# Side-chain swaps in a minibinder against a DUF2188 domain-containing protein

The target is a DUF2188 domain-containing protein.

Target sequence: MPWNKTDYPPSMKNLEPRVRNKAIEIANALLGEGYEEGRSIAIATAQAEEWNENHPEGETKTQTKSGKSDHSSSKKADSSGHASDHRNIHVVPREDGWAVKKEGKEKPEQIYDVKDEAVKAAKEIVSSKNIRLIIHDKQGKIQTSKIYN

Starting minibinder: SEEYELMSEEEMIEYMREMVEEMRSIAPAELANIFRRIYKIYARRIRRAAAKGDEKAALDLMQRFYQKKLFFKELAAQ

The predicted pose of the binder on its target:
Amino acid sequence: MPWNKTDYPPSMKNLEPRVRNKAIEIANALLGEGYEEGRSIAIATAQAEEWNENHPEGETKTQTKSGKSDHSSSKKADSSGHASDHRNIHVVPREDGWAVKKEGKEKPEQIYDVKDEAVKAAKEIVSSKNIRLIIHDKQGKIQTSKIYN
Amino acid sequence: SEEYELMSEEEMIEYMREMVEEMRSIAPAELANIFRRIYKIYARRIRRAAAKGDEKAALDLMQRFYQKKLFFKELAAQ
Repeated sequence: MPWNKTDYPPSMKNLEPRVRNKAIEIANALLGEGYEEGRSIAIATAQAEEWNENHPEGETKTQTKSGKSDHSSSKKADSSGHASDHRNIHVVPREDGWAVKKEGKEKPEQIYDVKDEAVKAAKEIVSSKNIRLIIHDKQGKIQTSKIYN
Repeated sequence: SEEYELMSEEEMIEYMREMVEEMRSIAPAELANIFRRIYKIYARRIRRAAAKGDEKAALDLMQRFYQKKLFFKELAAQ
């Protein structure tokens, strides 16, 4: 399925347009070679970002091929997965107040009228669990993150 | 207030390193390596923004990297 400037993966939405267009080009090429969609997007994103770092906007075509990523060999990460529910906790703004929620989950654990109360509650949830608490501002952007042991 | 205190450059990098380590534990090695390559780019850009005193630009970059983690985490779950 070919991507284009108006129909691209959601994960590319936050890329600068120049980088996004390059990622689309690379992802389409990888799809044409038979790569799986998710893998194509991941590879394309990294290559586009690397390309952008090596080809600053406004430069003529100067082939500078010095920037190189770390080629550390793959090693078997133990992915046995503590599949327990130790997700990081977020305090995010909502229309109805401030939500304490697990990372990646839409449904909040609890909603509070006041940010300080949400933060206090979230601190109690994460304390002594080695779970990171991420606090967002009113615009929804990450402001603070901290682990409470 | 303490809950409104913005992340420092050092805190941003620390959090991003933790994201890389999380990805290494939950994702196939290839995917985790790709994510680490992206981390190196964003860490460099954040340091450059912070060196110019552009704290908002540095935070924006960290937010963009966080969004990439969420996507890679979904890929790893498939």

Nothing here was measured at the bench; all structures and effects on binding are computed predictions.

1. With Leu6 to Tyr, the complex is predicted to hold about as tightly as the starting one. In the binder's opening loop, leucine only grazes target Gln143, whereas tyrosine rests against it and hydrogen-bonds to target Asp137. Nearby, one backbone hydrogen bond replaces another. The start remains the working design.

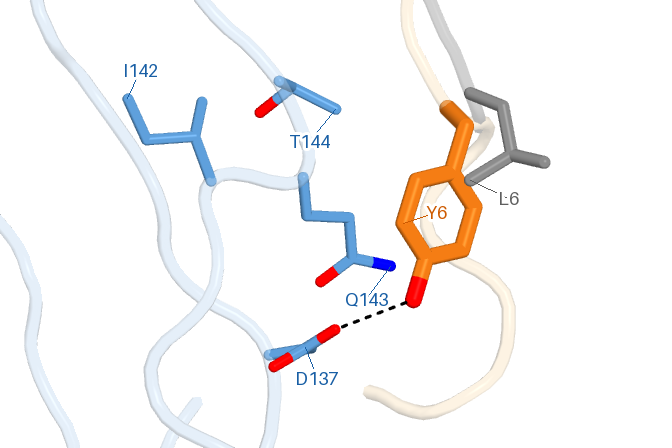
Leu6 to Tyr near target Asp137 and Gln143, with the old side chain gray, the new one orange and target residues blue. Here and below, any dashes link polar atoms that lie close in one sampled model; the text follows the consensus of the predictions, so the two can differ.

2. The predicted change for Tyr42 to Arg is a large drop in binding. Tyrosine, on binder helix 2, packs against target Glu49 and hydrogen-bonds to it. Arginine looks like a natural partner for glutamate, but the variant cannot be placed reliably, so its contacts offer no explanation. Tyr42 stays.

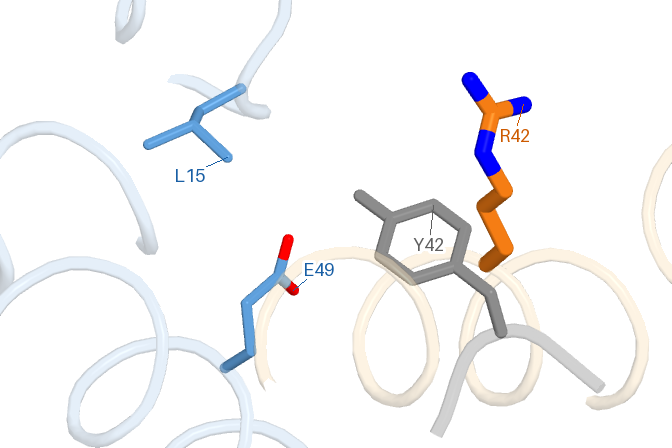
Tyr42 to Arg, overlaid on the earlier pose, beside target Leu15 and Glu49.

3. Together, Arg24 to Asn and Gln63 to Asn are expected to strengthen binding. Position 24, on helix 1, goes from having no steady partner to brushing target Ala77. On helix 3, Asn63 keeps glutamine's contact with target Lys141 and its hydrogen bond to the Ile142 backbone, and adds packing against Ile142. The shorter amide may fit more snugly, but neither swap is tested alone. Both carry forward.

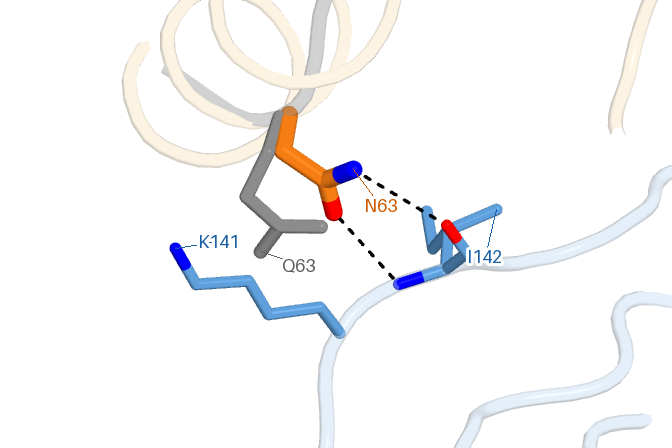
Gln63 to Asn beside target Lys141 and Ile142.

4. The Glu18 to Lys variant is modelled as binding less tightly than the working design. This helix 1 glutamate forms a salt bridge with target Arg132, which lysine hardly reaches. Binder Glu14 picks up the bridge, but apparently cannot make up for a positive charge facing the arginine. Glu18 stays.

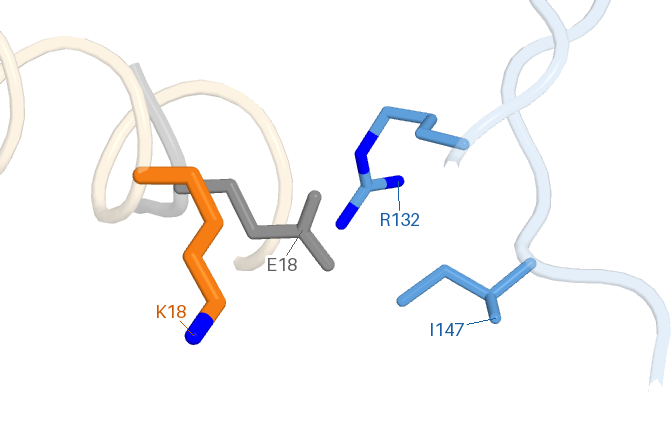
Glu18 to Lys near target Arg132 and Ile147.

5. With Met62 to Phe, the predicted complex is tighter. Both side chains reach from helix 3 to target Ile142, and the rigid ring probably offers it a better hydrophobic surface. Elsewhere, binder Tyr4 gains contact with target Ile135, and binder Tyr15 hydrogen-bonds to target Glu103. Phe62 joins the working design.

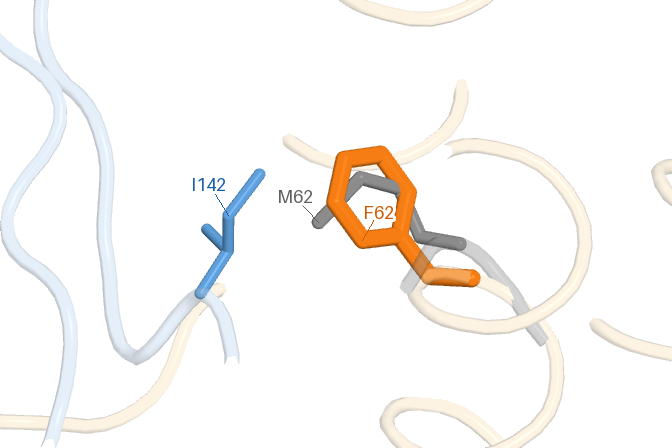
Met62 to Phe beside target Ile142.

6. The computed change in binding for Ile38 to Glu is essentially nil. Isoleucine, on helix 2, lies against target Ala46; with glutamate, the binder shifts and hydrogen-bonds to target Tyr35. Salt bridges to target Arg39 and Glu50 disappear as new packing forms, so gains and losses may cancel. Ile38 stays.

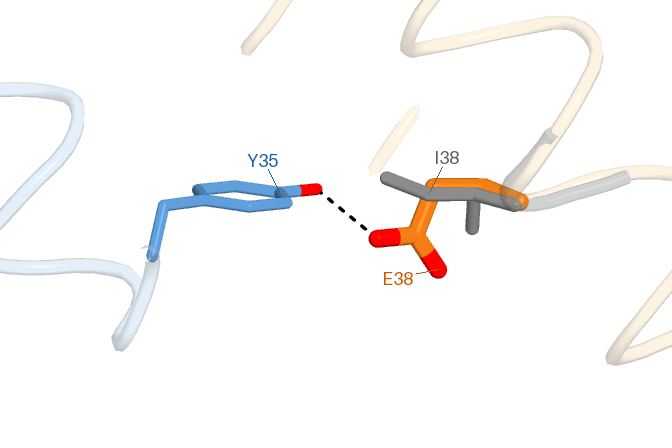
Ile38 to Glu near target Tyr35, with the old binder overlaid on the new pose.

7. The expected effect of Phe71 to Lys is weaker binding. The helix 3 ring sits against target Ser11 and Ile41. Lysine instead pairs with target Glu25 in a shifted pose, and helix 2 loses contacts with target Ala42, Ala46 and Glu50. The new salt bridge seems a poor trade for that arrangement, and Phe71 stays.

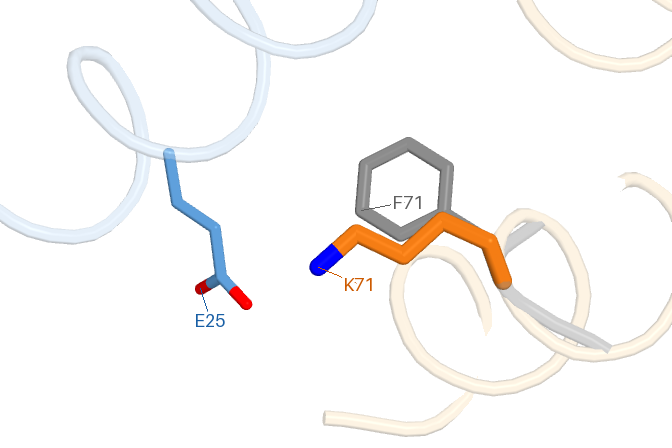
Phe71 to Lys near target Glu25, with the old binder overlaid on the new pose.

8. The Ala27 to Trp variant is predicted to bind less tightly than the working design. Neither side chain in this binder loop touches the target consistently. Contacts fade elsewhere, including binder Arg64's hydrogen bond to the backbone of target Asn14, but nothing local explains the result. Ala27 stays.

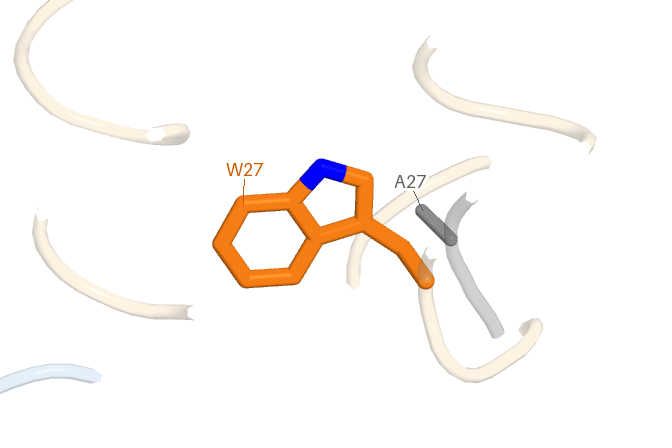
Ala27 to Trp, with no target residue close enough to draw.

9. With Leu59 to Gln, the modelled complex is looser. Leucine, on helix 3, only skims target Ile142 and Gln143, while glutamine hydrogen-bonds to their backbone. However, binder Met7 loses its backbone-to-backbone bond with Gln143, suggesting that the amide disturbs an existing pairing. Leu59 stays.

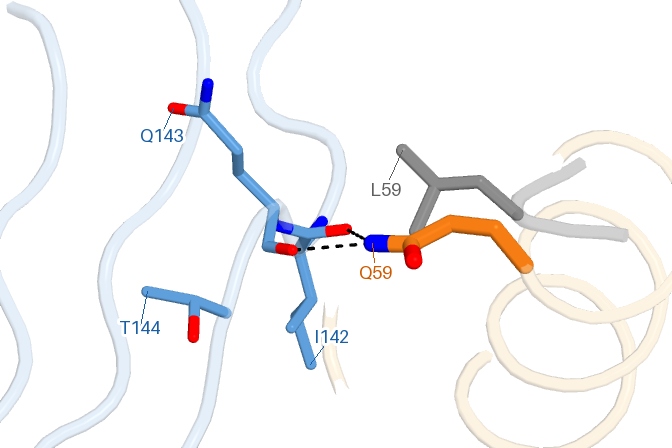
Leu59 to Gln beside target Ile142, Gln143 and Thr144.

10. For Tyr42 to Lys, the prediction is no real change in binding. Tyrosine's contacts with target Glu49 give way to a salt bridge with target Glu53, and helix 2 repacks in a shifted pose. Neither losing the ring nor adding positive charge therefore seems enough to explain step 2. The working design keeps Tyr42.

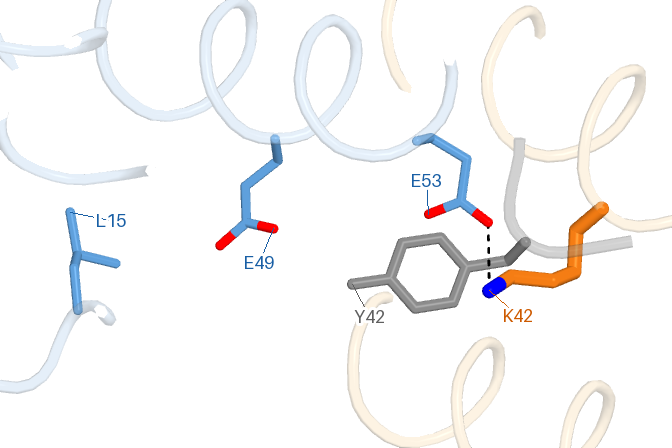
Tyr42 to Lys near target Leu15, Glu49 and Glu53.

11. Arg64 to Lys is expected to leave binding neither stronger nor weaker. Either helix 3 residue forms a salt bridge with target Glu16, though lysine lacks arginine's hydrogen bond to the backbone of target Asn14. The charge is probably what matters here. Arg64 stays.

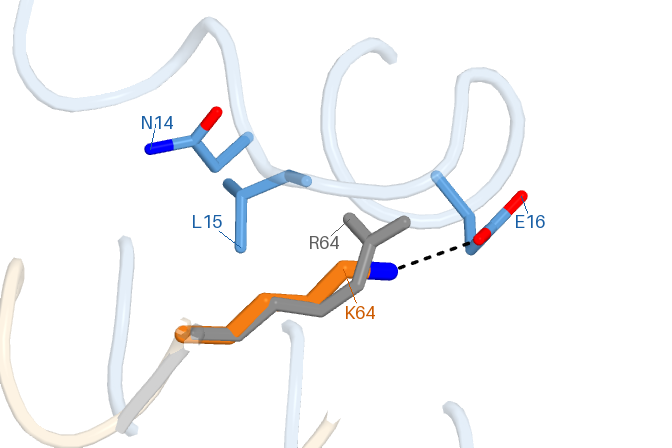
Arg64 to Lys beside target Asn14, Leu15 and Glu16.

12. The Tyr66 to Ile variant is computed to bind far less tightly than the working design. Both residues contact target Ile142 from helix 3, and elsewhere binder Tyr4 loses target Ile135. That hardly accounts for so large a drop, although a short, branched side chain may fill the space less well than a ring. Tyr66 stays.

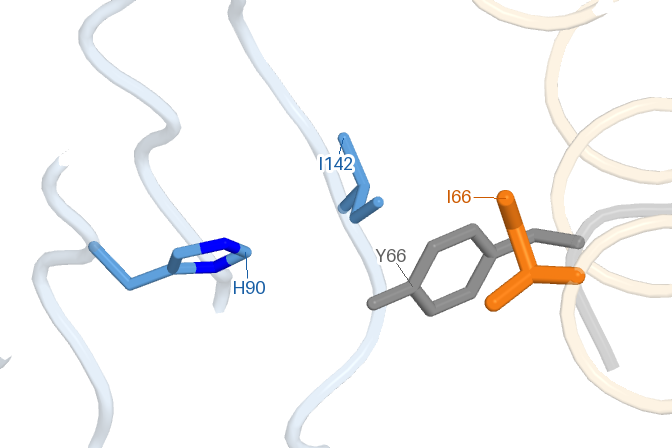
Tyr66 to Ile near target His90 and Ile142.

13. With Glu22 to Tyr, the complex is predicted to be tighter. The helix 1 glutamate sits near another negative charge, target Glu103. Tyrosine lies against target Ala83 and Asp85 and hydrogen-bonds to the latter, which also gains salt bridges from binder Lys69 and Lys73. Reduced repulsion and the new contacts plausibly both help. Tyr22 carries forward.

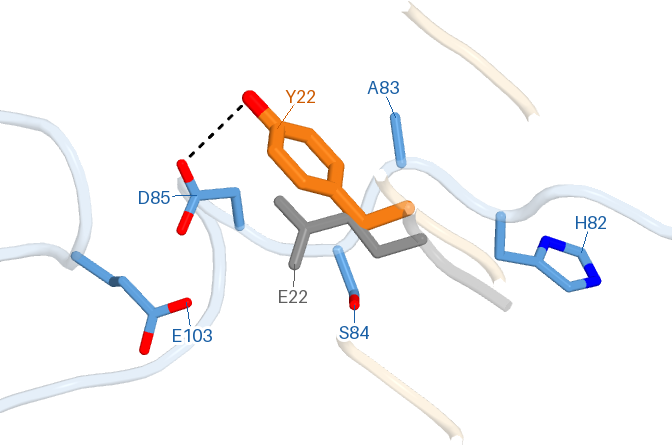
Glu22 to Tyr near target Ala83, Asp85 and Glu103.

14. The computed change for Arg44 to His is an increase in binding. Arginine, on helix 2, forms a salt bridge with target Glu53, while histidine has no lasting partner. The pose shifts, taking binder Ile34 from target Ala42 to Ala46 and Gln47. The helix may settle better, but the contacts give no clear reason. His44 is kept.

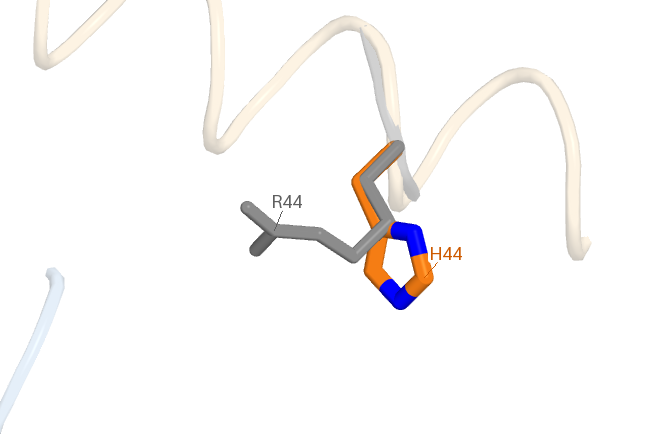
Arg44 to His, with the old binder overlaid on the new pose and no target residue close enough to draw.

15. The expected effect of Lys68 to Trp is stronger binding. Lysine, on helix 3, pairs with target Glu49 and Glu53. In another shifted pose, tryptophan nestles against target Ser11, Asn14, Leu15, Ile41 and Thr45. Covering this partly hydrophobic patch is probably worth more than the salt bridges. Trp68 joins the working design.

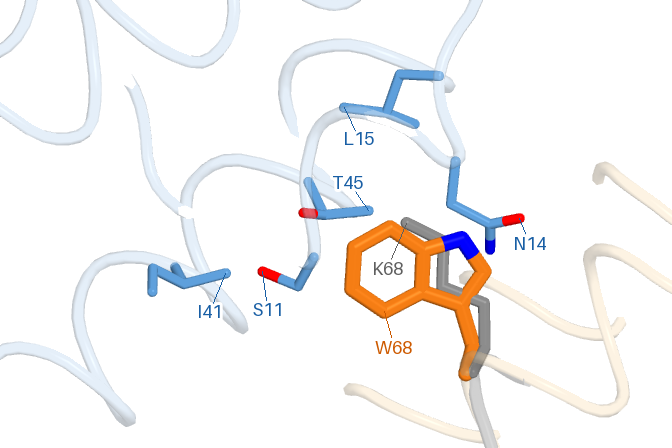
Lys68 to Trp among target Ser11, Asn14, Leu15, Ile41 and Thr45, with the old binder overlaid on the new pose.

16. The Glu3 to Gly variant is predicted to bind about as tightly as the working design. Neither residue in the opening loop holds a steady contact with the target, and added packing elsewhere, against target Lys115 and Ser84, seems to matter little. Glu3 stays.

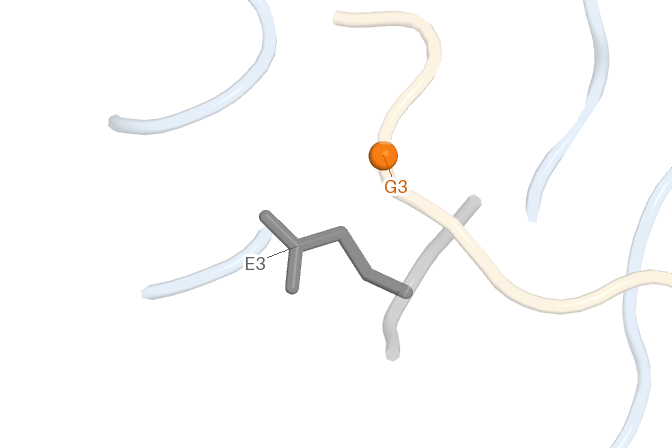
Glu3 to Gly, with the old binder overlaid on the new pose and no target residue close enough to draw.

The best design comes from step 15 and is predicted to bind far better than the start. It carries Glu22 to Tyr, Arg24 to Asn, Arg44 to His, Met62 to Phe, Gln63 to Asn and Lys68 to Trp.

Final sequence: SEEYELMSEEEMIEYMREMVEYMNSIAPAELANIFRRIYKIYAHRIRRAAAKGDEKAALDLFNRFYQWKLFFKELAAQ

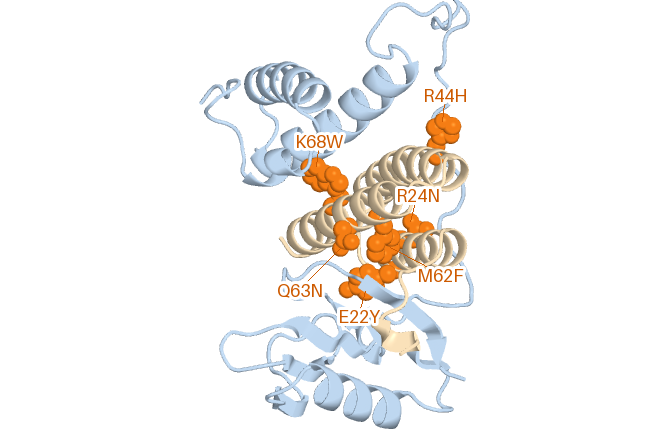
The final complex, with the target pale blue, the binder pale orange and side chains that differ from the start as orange spheres.

Against this target, the predictions favor aromatic side chains on binder helix 3: Phe62 and Tyr66 against target Ile142, and Trp68 and Phe71 around target Ser11 and Ile41. On helix 1, they favor an acid at 18 facing target Arg132, and tyrosine rather than glutamate at 22, near target Asp85 and Glu103. His44 is preferred for unclear reasons, and Asn24 and Asn63 are supported only as a pair.

Binder helix 2 lays Ile34, Ile38 and Ile41 along a target helix and meets its charges with Glu30, Arg37 and Arg45, though its placement can vary. Lysine is tolerated at binder positions 42 and 64.

The predictions argue against lysine at binder positions 18 and 71, tryptophan at 27, glutamine at 59 and, most strongly, arginine at 42 and isoleucine at 66. A new hydrogen bond or salt bridge does not reliably improve predicted binding here, so check what packing or backbone pairing it displaces.